Engineer: The target is the Holliday junction resolvase RusA-like endonuclease from Alphaproteobacteria, possibly only one domain of it.

Target sequence: MTITLLGEPKSTSHIYHYHCKFGRPAGYMTAAGKALKEDYQWQARSQWSGPPLAGPLCVEVTLFFGTRRKADIDNFNKLWADALTGIAYEDDSQIERLTIVKGYDKARPRVEVALSPLVG

Starting nanobody: QVQLVESGGGVVQTGDSLMLSCTVSGHTSNIRSMGWFRQTPRKQREFVAAIRRDDDSEIYGNSVKGRFTVSRDNAKNMVYLRMNSLKPEDTAVYFCAVIDEVEKKYKKDYGLFYWGQGTQVTVSS

The predicted pose of the binder on its target:
């Protein structure tokens, strides 16, 4: 099952601020991050008609950037994963296998998320 | 705990304008955003438009961008959809919806969706 989230992929540093307090990291979602998450939630809700998937999941995400650029693609997964929580799955800890693919599409930057049960 | 009632649907002609209204009642203090979906006989639900409570920023589905406008009246807990330049492919049941934030105890910031019963819009050629 595939969910398409239109918009330029955004890094975790764009959507969260982190700081340390007593040696422990603490963070909060920025106002811009909250807006992007809600945008993704509205898009995802229309594409997901059933209950959240139960059990362990296998996920392939393709990040289609609008420009060819250097990107640490492991840093671009927090937003879509948080936005799909409560829609496609109840907790992103259900994702036990994650494949991250980098793509390019100038006309239509987006994130494509393919979800399936992890067999076995 | 949240009730949504849509109104303003009907039969119109291609090129007409129509305004839908949605009254949101009940426990509304945690609502983050309000918006609209539609469902046609042939397709699953399609996202139409939404507006954020915090800053009134607007989000539109690609098929309605430039033709539809979402707005709200915070004092009355109402959300509106003005539909201009209507086409036969806009024929659908339109659902009002909200994202409600109730999850402090789960330590995650995720939204719960509520929606109404829907109102029919039919666009004749």
């Amino acid at each position: 099952m595939t969910i398409t989230l239109l918009g330029e992929p955004k890094s975790t540093s764009h959507i969260y601020h982190y700081h340390c307090k007593f040696g422990r990291p603490a963070g909060y979602m920025t106002a811009a991050g909250k807006a992007l998450k809600e945008d993704y939630q509205w898009q995802a809700r229309s594409q997901w008609s059933g209950p959240p998937l139960a059990g362990p999941l296998c996920v392939e995400v393709t990040l289609f950037f609008g420009t060819r650029r250097k990107a640490d693609i492991d840093n671009f997964n927090k937003l879509w994963a948080d936005a799909l929580t409560g829609i496609a799955y109840e907790d992103d800890s259900q994702i036990e296998r994650l494949t991250i693919v980098k793509g390019y599409d100038k006309a239509r930057p987006r994130v494509e998320v393919a979800l399936s049960p992890l067999v076995g | 705990q949240v009730q949504l009632v849509e109104s303003g649907g009907g039969v119109v002609q291609t090129g007409d304008s129509l305004m839908l209204s949605c009254t949101v009642s009940g426990h509304t203090s945690n609502i983050r955003s309000m918006g609209w979906f539609r469902q046609t006989p042939r397709k699953q639900r399609e996202f139409v438009a939404a507006i954020r409570r915090d800053d009134d920023s607007e989000i539109y589905g690609n098929s309605v961008k430039g033709r539809f406008t979402v707005s709200r009246d915070n004092a009355k807990n109402m959300v509106y959809l003005r539909m201009n330049s209507l086409k036969p492919e806009d024929t659908a049941v339109y659902f009002c919806a909200v994202i409600d934030e109730v999850e402090k105890k789960y330590k995650k910031d995720y939204g719960l969706f509520y929606w109404g019963q829907g109102t029919q819009v039919t666009v004749s050629s």

Analyst: Structures and outcomes here are all computed, so each verdict on binding reflects a modelled interface, not a measurement. Residue numbers simply count along each chain and follow no antibody scheme.

Engineer: The first candidate combines R52A in CDR2 with V98F in CDR3. Are these enhancing, neutral or detrimental for affinity?

Analyst: Detrimental, by a large predicted margin, so the starting design remains the running best. There, the binder's Arg52 packs against the target's Ala35 and Glu38 and forms a salt bridge with Glu38, while Val98 only grazes the target's Trp42. The model finds no reliable placement for the variant, so its new contacts can't be read. Alanine cannot replace arginine's charge, which probably contributes, but V98F changes at the same time and the blame can't be divided.

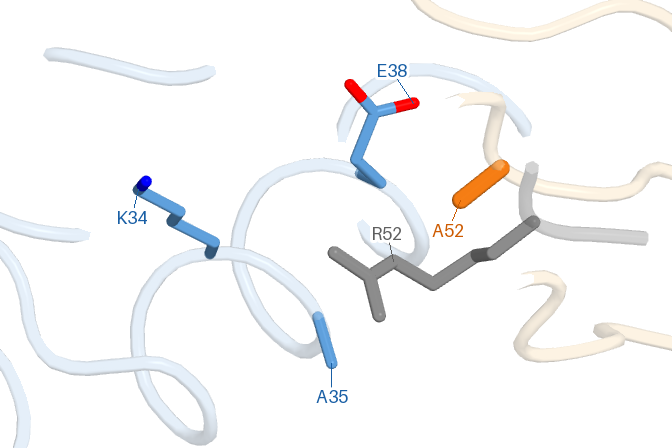
Close-up of R52A, with the old side chain in gray, the new one in orange and the target's Lys34, Ala35 and Glu38 in blue. In every panel, a dashed line is a polar contact in that particular model; only those that persist from model to model count as bonds in the text.

Engineer: Next come V98S and F113R, both in CDR3. A help, a hindrance, or neither?

Analyst: A hindrance, and a large one by prediction; the starting design stays. Its Phe113 packs on the target's Gln41, Trp42 and Arg45, whereas Val98 has only a slight contact with Trp42. Again no trustworthy pose emerges. Arginine would put a positive charge where an aromatic ring sits beside the target's own Arg45, a likely problem, though this pair alone doesn't separate it from V98S.

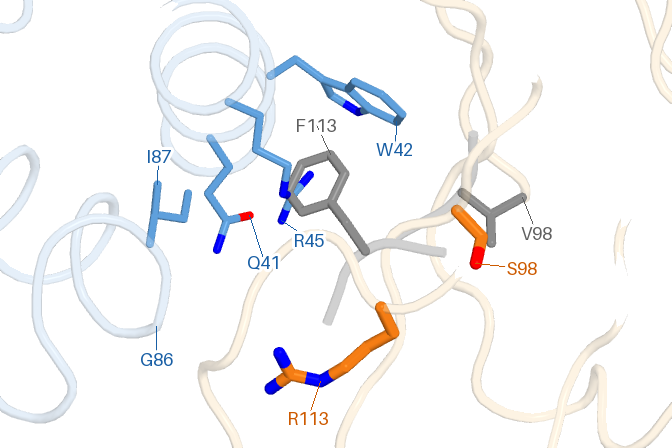
Close-up of F113R and V98S, with the target's Gln41, Trp42, Arg45, Gly86 and Ile87.

Engineer: How do Y110W and F113L, again in CDR3, affect how well the binder recognises the target?

Analyst: Recognition is predicted to suffer, plainly but not drastically, and the running best is unchanged. In it, Tyr110 packs on the target's Thr85 and Gly86, and Phe113 covers Gln41, Trp42 and Arg45. The variant's pose is too uncertain to show what replaces those contacts. Leucine is still greasy but lacks phenylalanine's ring, which may matter beside Trp42; Y110W could equally be involved.

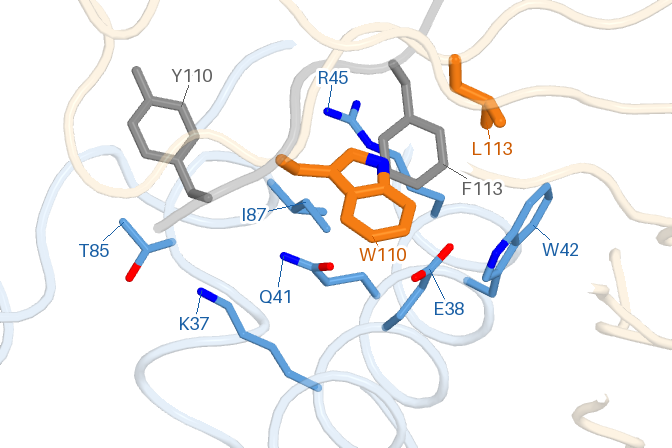
Close-up of Y110W and F113L, with the target's Lys37, Glu38, Gln41, Trp42, Arg45, Thr85 and Ile87.

Engineer: Is complex formation favoured or disfavoured by G35I, at the end of CDR1, together with V98Y in CDR3?

Analyst: Strongly disfavoured, according to the prediction, so the starting design is kept. Both original residues make only light contact with the target's Trp42. Each substitution adds considerable bulk, and a plausible inference is that there is little room for it. With no dependable pose, that can't be checked, nor can the two effects be separated.

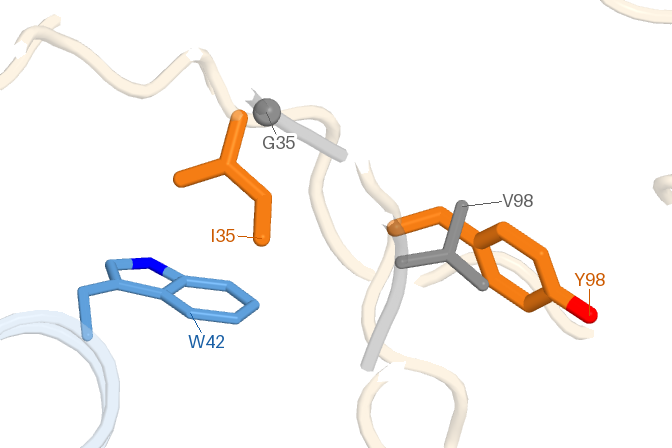
Close-up of G35I and V98Y, with the target's Trp42.

Engineer: Which direction does binding move with a single substitution, G111A in CDR3?

Analyst: Upward, the model predicts, by a clear step, and G111A becomes the running best. Residue 111 itself touches the target's Gln41 only lightly before and after. The changes appear nearby: the binder's Tyr110 gains packing and a hydrogen bond with the target's Glu90, and Lys107 packs on Thr85, while Lys108 loses its salt bridge with Asp92. Alanine is less flexible than glycine, so it may help hold the loop in a useful shape.

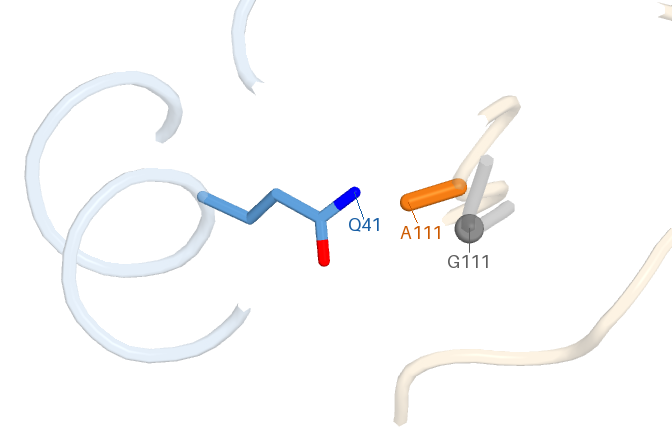
Close-up of G111A, with the target's Gln41.

Engineer: With G111A in place, what happens to binding if we go with M34L in CDR1 and I99L in CDR3?

Analyst: It improves, again plainly and again as a prediction, so both substitutions are carried forward. Ile99 packs on the target's Trp42; Leu99 also reaches Glu38 and Gln41. Position 34 keeps its slight contact with Trp42. Elsewhere, Ala111 gains a backbone-to-backbone hydrogen bond with Thr85 and packs on Ile87, while Arg32 loses a hydrogen bond to Gln41. The broader contact of Leu99 is the likelier source of the gain, but the pair was not split.

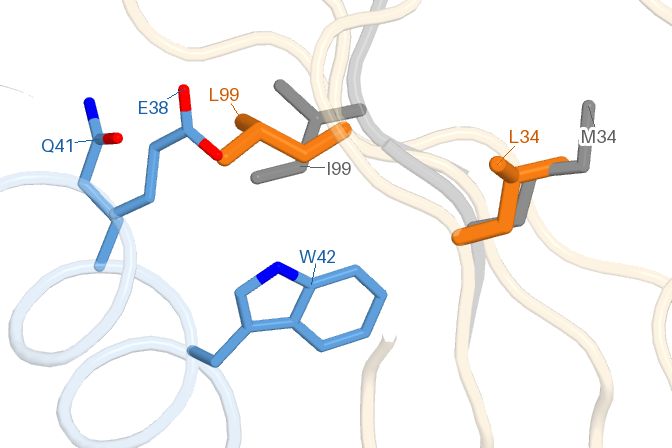
Close-up of I99L and M34L, with the target's Glu38, Gln41 and Trp42.

Engineer: Now Y106N and Y110R, both in CDR3. Enhancing, neutral or detrimental?

Analyst: Neutral: predicted affinity is about the same, and the running best keeps both tyrosines. Tyr106 has no lasting contact with the target, while Asn106 hydrogen-bonds to Asp91. Tyr110 packs on Gly86 and Glu90 and hydrogen-bonds to Glu90. Arg110 instead forms a salt bridge with Glu90, packs on Thr85 and Gly86, and uses its side chain to hydrogen-bond to the backbone of Gly86. These look like favourable exchanges, yet the contacts don't explain why no overall gain follows.

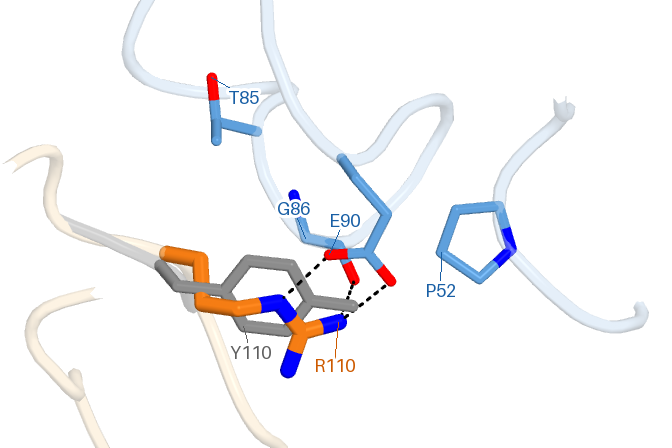
Close-up of Y110R, with the target's Pro52, Thr85, Gly86 and Glu90.

Engineer: The next candidate has Y110R again, this time with K104N, also in CDR3. Your verdict: a help, a hindrance, or neither?

Analyst: A help, with a plain predicted gain, and both substitutions join the running best. Lys104 starts with a salt bridge to the target's Glu90. Asn104 gives that up, but its side chain hydrogen-bonds to the backbone of Glu90 and to Asp91. Arg110 makes the same contacts as in the previous candidate, including a salt bridge with Glu90. One reading is that arginine now meets Glu90's charge, freeing position 104 for hydrogen bonding. The benefit belongs to the pair, as neither change is tested alone.

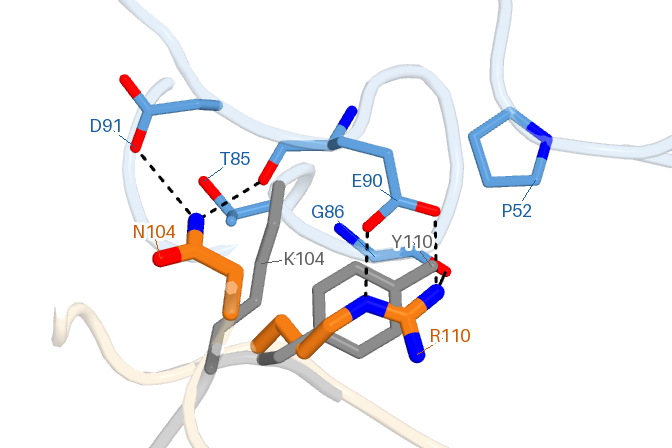
Close-up of Y110R and K104N, with the target's Pro52, Thr85, Gly86, Glu90 and Asp91.

Engineer: How does R110H, on its own, affect recognition of the target?

Analyst: Recognition is predicted to suffer badly, so Arg110 stays. The arginine's salt bridge with Glu90, its hydrogen bond to the backbone of Gly86 and its packing on Thr85 all disappear; His110 packs only on Gly86. Asn104 also loses its hydrogen bond to Asp91. Histidine is shorter and less reliably charged, which fits the loss of the link to Glu90. As a lone substitution, this one carries the result itself.

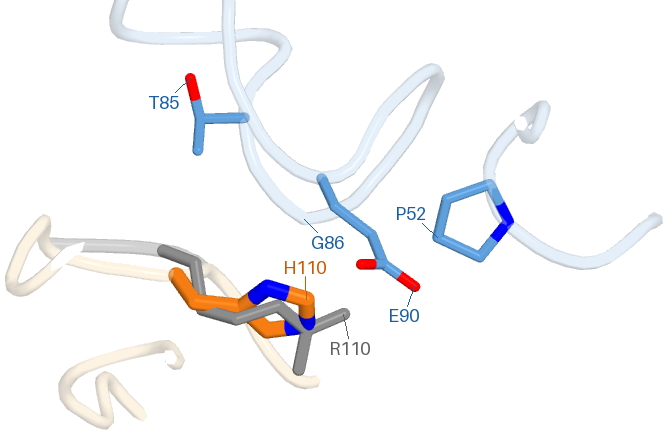
Close-up of R110H, with the target's Pro52, Thr85, Gly86 and Glu90.

Engineer: Is complex formation favoured or disfavoured by I31T in CDR1?

Analyst: Neither; predicted formation is essentially unaffected, and Ile31 is retained. Neither side chain makes a steady contact with the target. The only new contact is the binder's framework Arg45 packing on the target's Ser46. Position 31 probably lies too far from the interface for this change in polarity to matter.

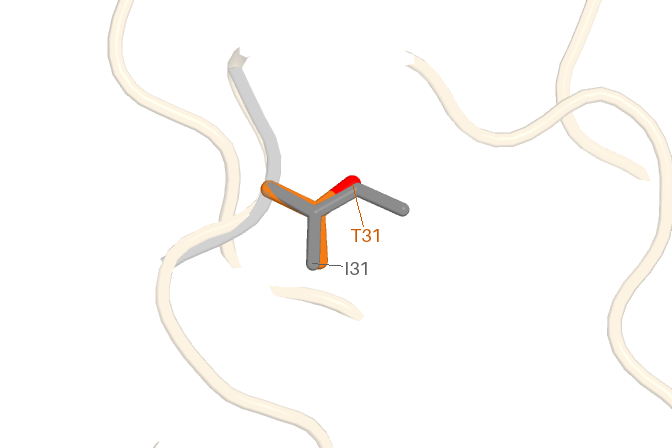
Close-up of I31T, where no target residue is close enough to be drawn.

Engineer: Which direction does binding move with Y106N, now paired with D109P in CDR3?

Analyst: Upward, in a plain predicted improvement, and both substitutions are carried forward. In this background Tyr106 packs on the target's Asp91, and Asn106 replaces that with a hydrogen bond. Residue 109 has only marginal contact with Lys37 and Thr85, whether aspartate or proline. Proline is more rigid, so it may steady the loop, but the contacts can't confirm that or divide the gain between the two.

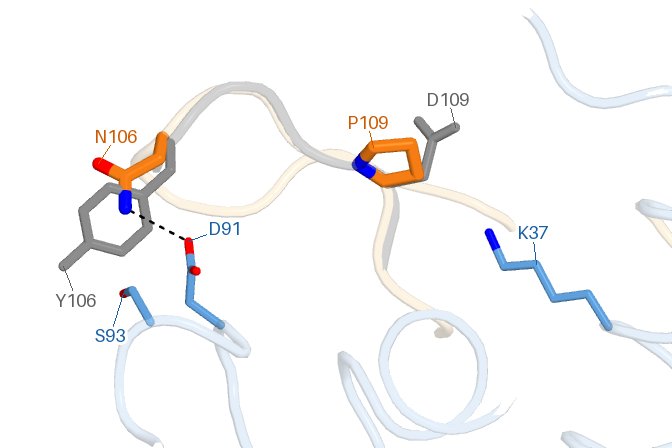
Close-up of Y106N and D109P, with the target's Lys37, Asp91 and Ser93.

Engineer: What happens to binding if we go with S33Y in CDR1 and N106H in CDR3?

Analyst: It gets much weaker in the prediction, so Ser33 and Asn106 remain. Ser33 hydrogen-bonds to the target's Glu38 and Trp42 and packs on Trp42. Tyr33 packs on Glu38, Asp39 and Trp42 and hydrogen-bonds to Asp39, but loses the serine's two hydrogen bonds. His106 only brushes Asp91, where Asn106 hydrogen-bonds to it. Since Tyr33 gains contacts too, the tally doesn't account for so large a drop.

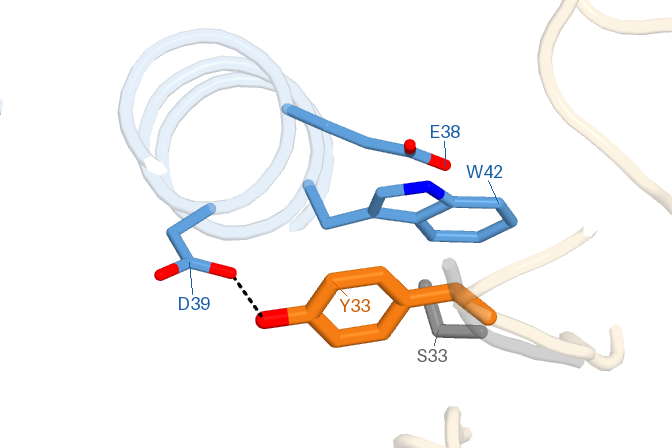
Close-up of S33Y, with the old binder laid onto the new pose and the target's Glu38, Asp39 and Trp42.

Engineer: Two CDR2 substitutions next, A50G and I59V. Enhancing, neutral or detrimental?

Analyst: Detrimental, with a large predicted loss, and the running best holds. Ala50 packs on the target's Trp42, but Gly50 has no steady contact. Ile59 packs on Asp39, whereas the smaller Val59 merely skims Asp39 and Trp42. The binder's Arg32 also loses its packing and salt bridge with Glu38. Trimming both side chains probably loosens the fit here, though their shares are unknown.

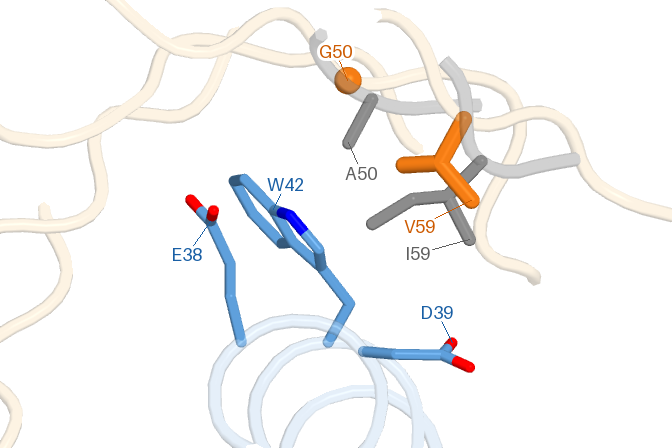
Close-up of I59V and A50G, with the target's Glu38, Asp39 and Trp42.

Engineer: Could you give me your verdict on G35F in CDR1 with F113Y in CDR3: a help, a hindrance, or neither?

Analyst: A hindrance, and a severe one by prediction, so neither is adopted. Gly35 has a slight contact with the target's Trp42, and Phe113 packs on Gln41, Trp42 and Arg45. The variant has no reliable pose. Phenylalanine is far bulkier than glycine, and tyrosine brings a polar hydroxyl to a largely greasy contact; either could hurt, and the pair leaves that open.

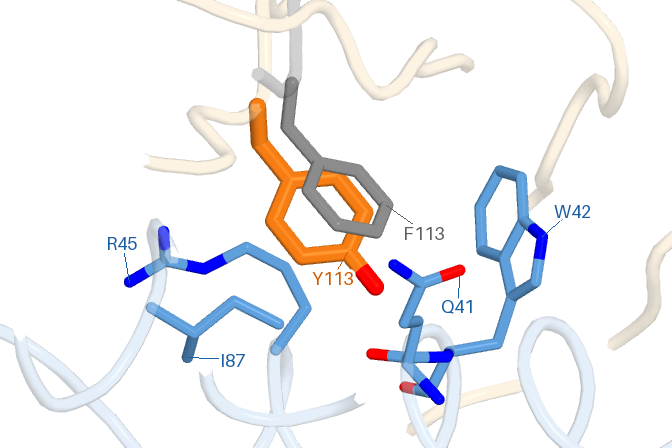
Close-up of F113Y, with the variant laid onto the earlier design's pose and the target's Gln41, Trp42, Arg45 and Ile87.

Engineer: How does K107G in CDR3 affect recognition?

Analyst: Recognition looks essentially the same in the prediction, and Lys107 is kept. Neither residue holds a steady contact with the target, although the neighbouring Lys108 gains packing on Asp91. The lysine side chain seems to contribute little here.

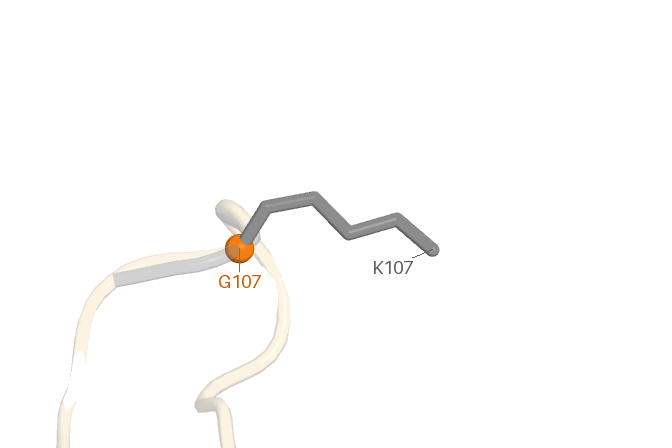
Close-up of K107G, where no target residue is close enough to be drawn.

Engineer: Is complex formation favoured or disfavoured by F113R, this time without a partner?

Analyst: Strongly disfavoured, the model predicts, and Phe113 stays. Its packing on the target's Gln41, Trp42 and Arg45 vanishes, and Arg113 finds no steady contact in exchange. The binder's Arg32 also stops packing on Glu38, and Ser33 loses its hydrogen bond to Trp42. A charged side chain is a poor substitute for an aromatic one against Trp42, and repulsion from the target's Arg45 may add to the cost. Here the loss can be assigned to F113R alone.

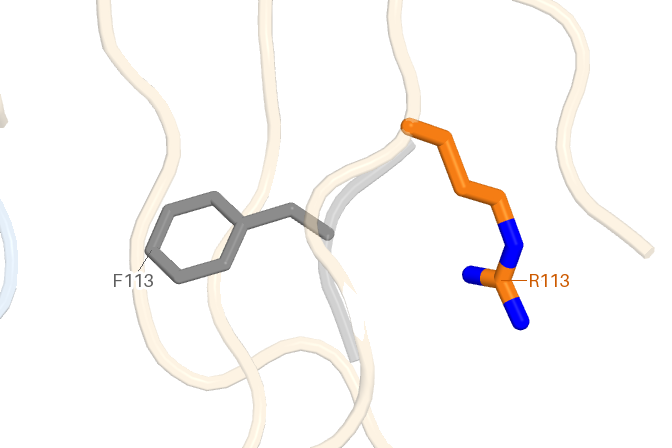
Close-up of F113R, with the old binder laid onto the new pose and no target residue close enough to be drawn.

Engineer: Which design finishes as the best, and what does this target want from a binder?

Analyst: The best is the candidate that added Y106N and D109P, on top of G111A, M34L, I99L, K104N and Y110R. It is predicted to bind far better than the starting design.

Final design: QVQLVESGGGVVQTGDSLMLSCTVSGHTSNIRSLGWFRQTPRKQREFVAAIRRDDDSEIYGNSVKGRFTVSRDNAKNMVYLRMNSLKPEDTAVYFCAVLDEVENKNKKPRALFYWGQGTQVTVSS

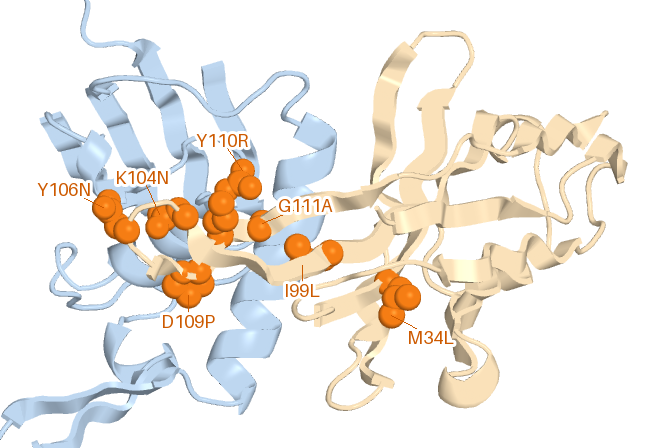
The whole final complex, with the target in pale blue, the binder in pale orange and the side chains that differ from the start as orange spheres.

The predictions favor a greasy centre built around the target's Trp42. Binder position 113 wants phenylalanine: arginine fails even alone, while leucine and tyrosine fail in pairs. Leucine at 99 and alanine at 50 suit the same patch, though each was tested only alongside another change.

Around that centre, the predictions favor matching charge and polarity. Arg32 and Arg52 face the target's Glu38, and Arg110 pairs with Glu90, where histidine is a poor replacement. Asparagines at 104 and 106 offer hydrogen bonds near Glu90 and Asp91, but their gains came in combinations. Alanine at 111 helps on its own; proline at 109 is promising but not isolated.

What to avoid, on these predictions, is charge at 113 and, more tentatively, bulk at 35, changes to Val98, tyrosine at 33 and trimming at 50 and 59. Positions 31 and 107 tolerate the single changes tried, so they look like poor places to seek affinity.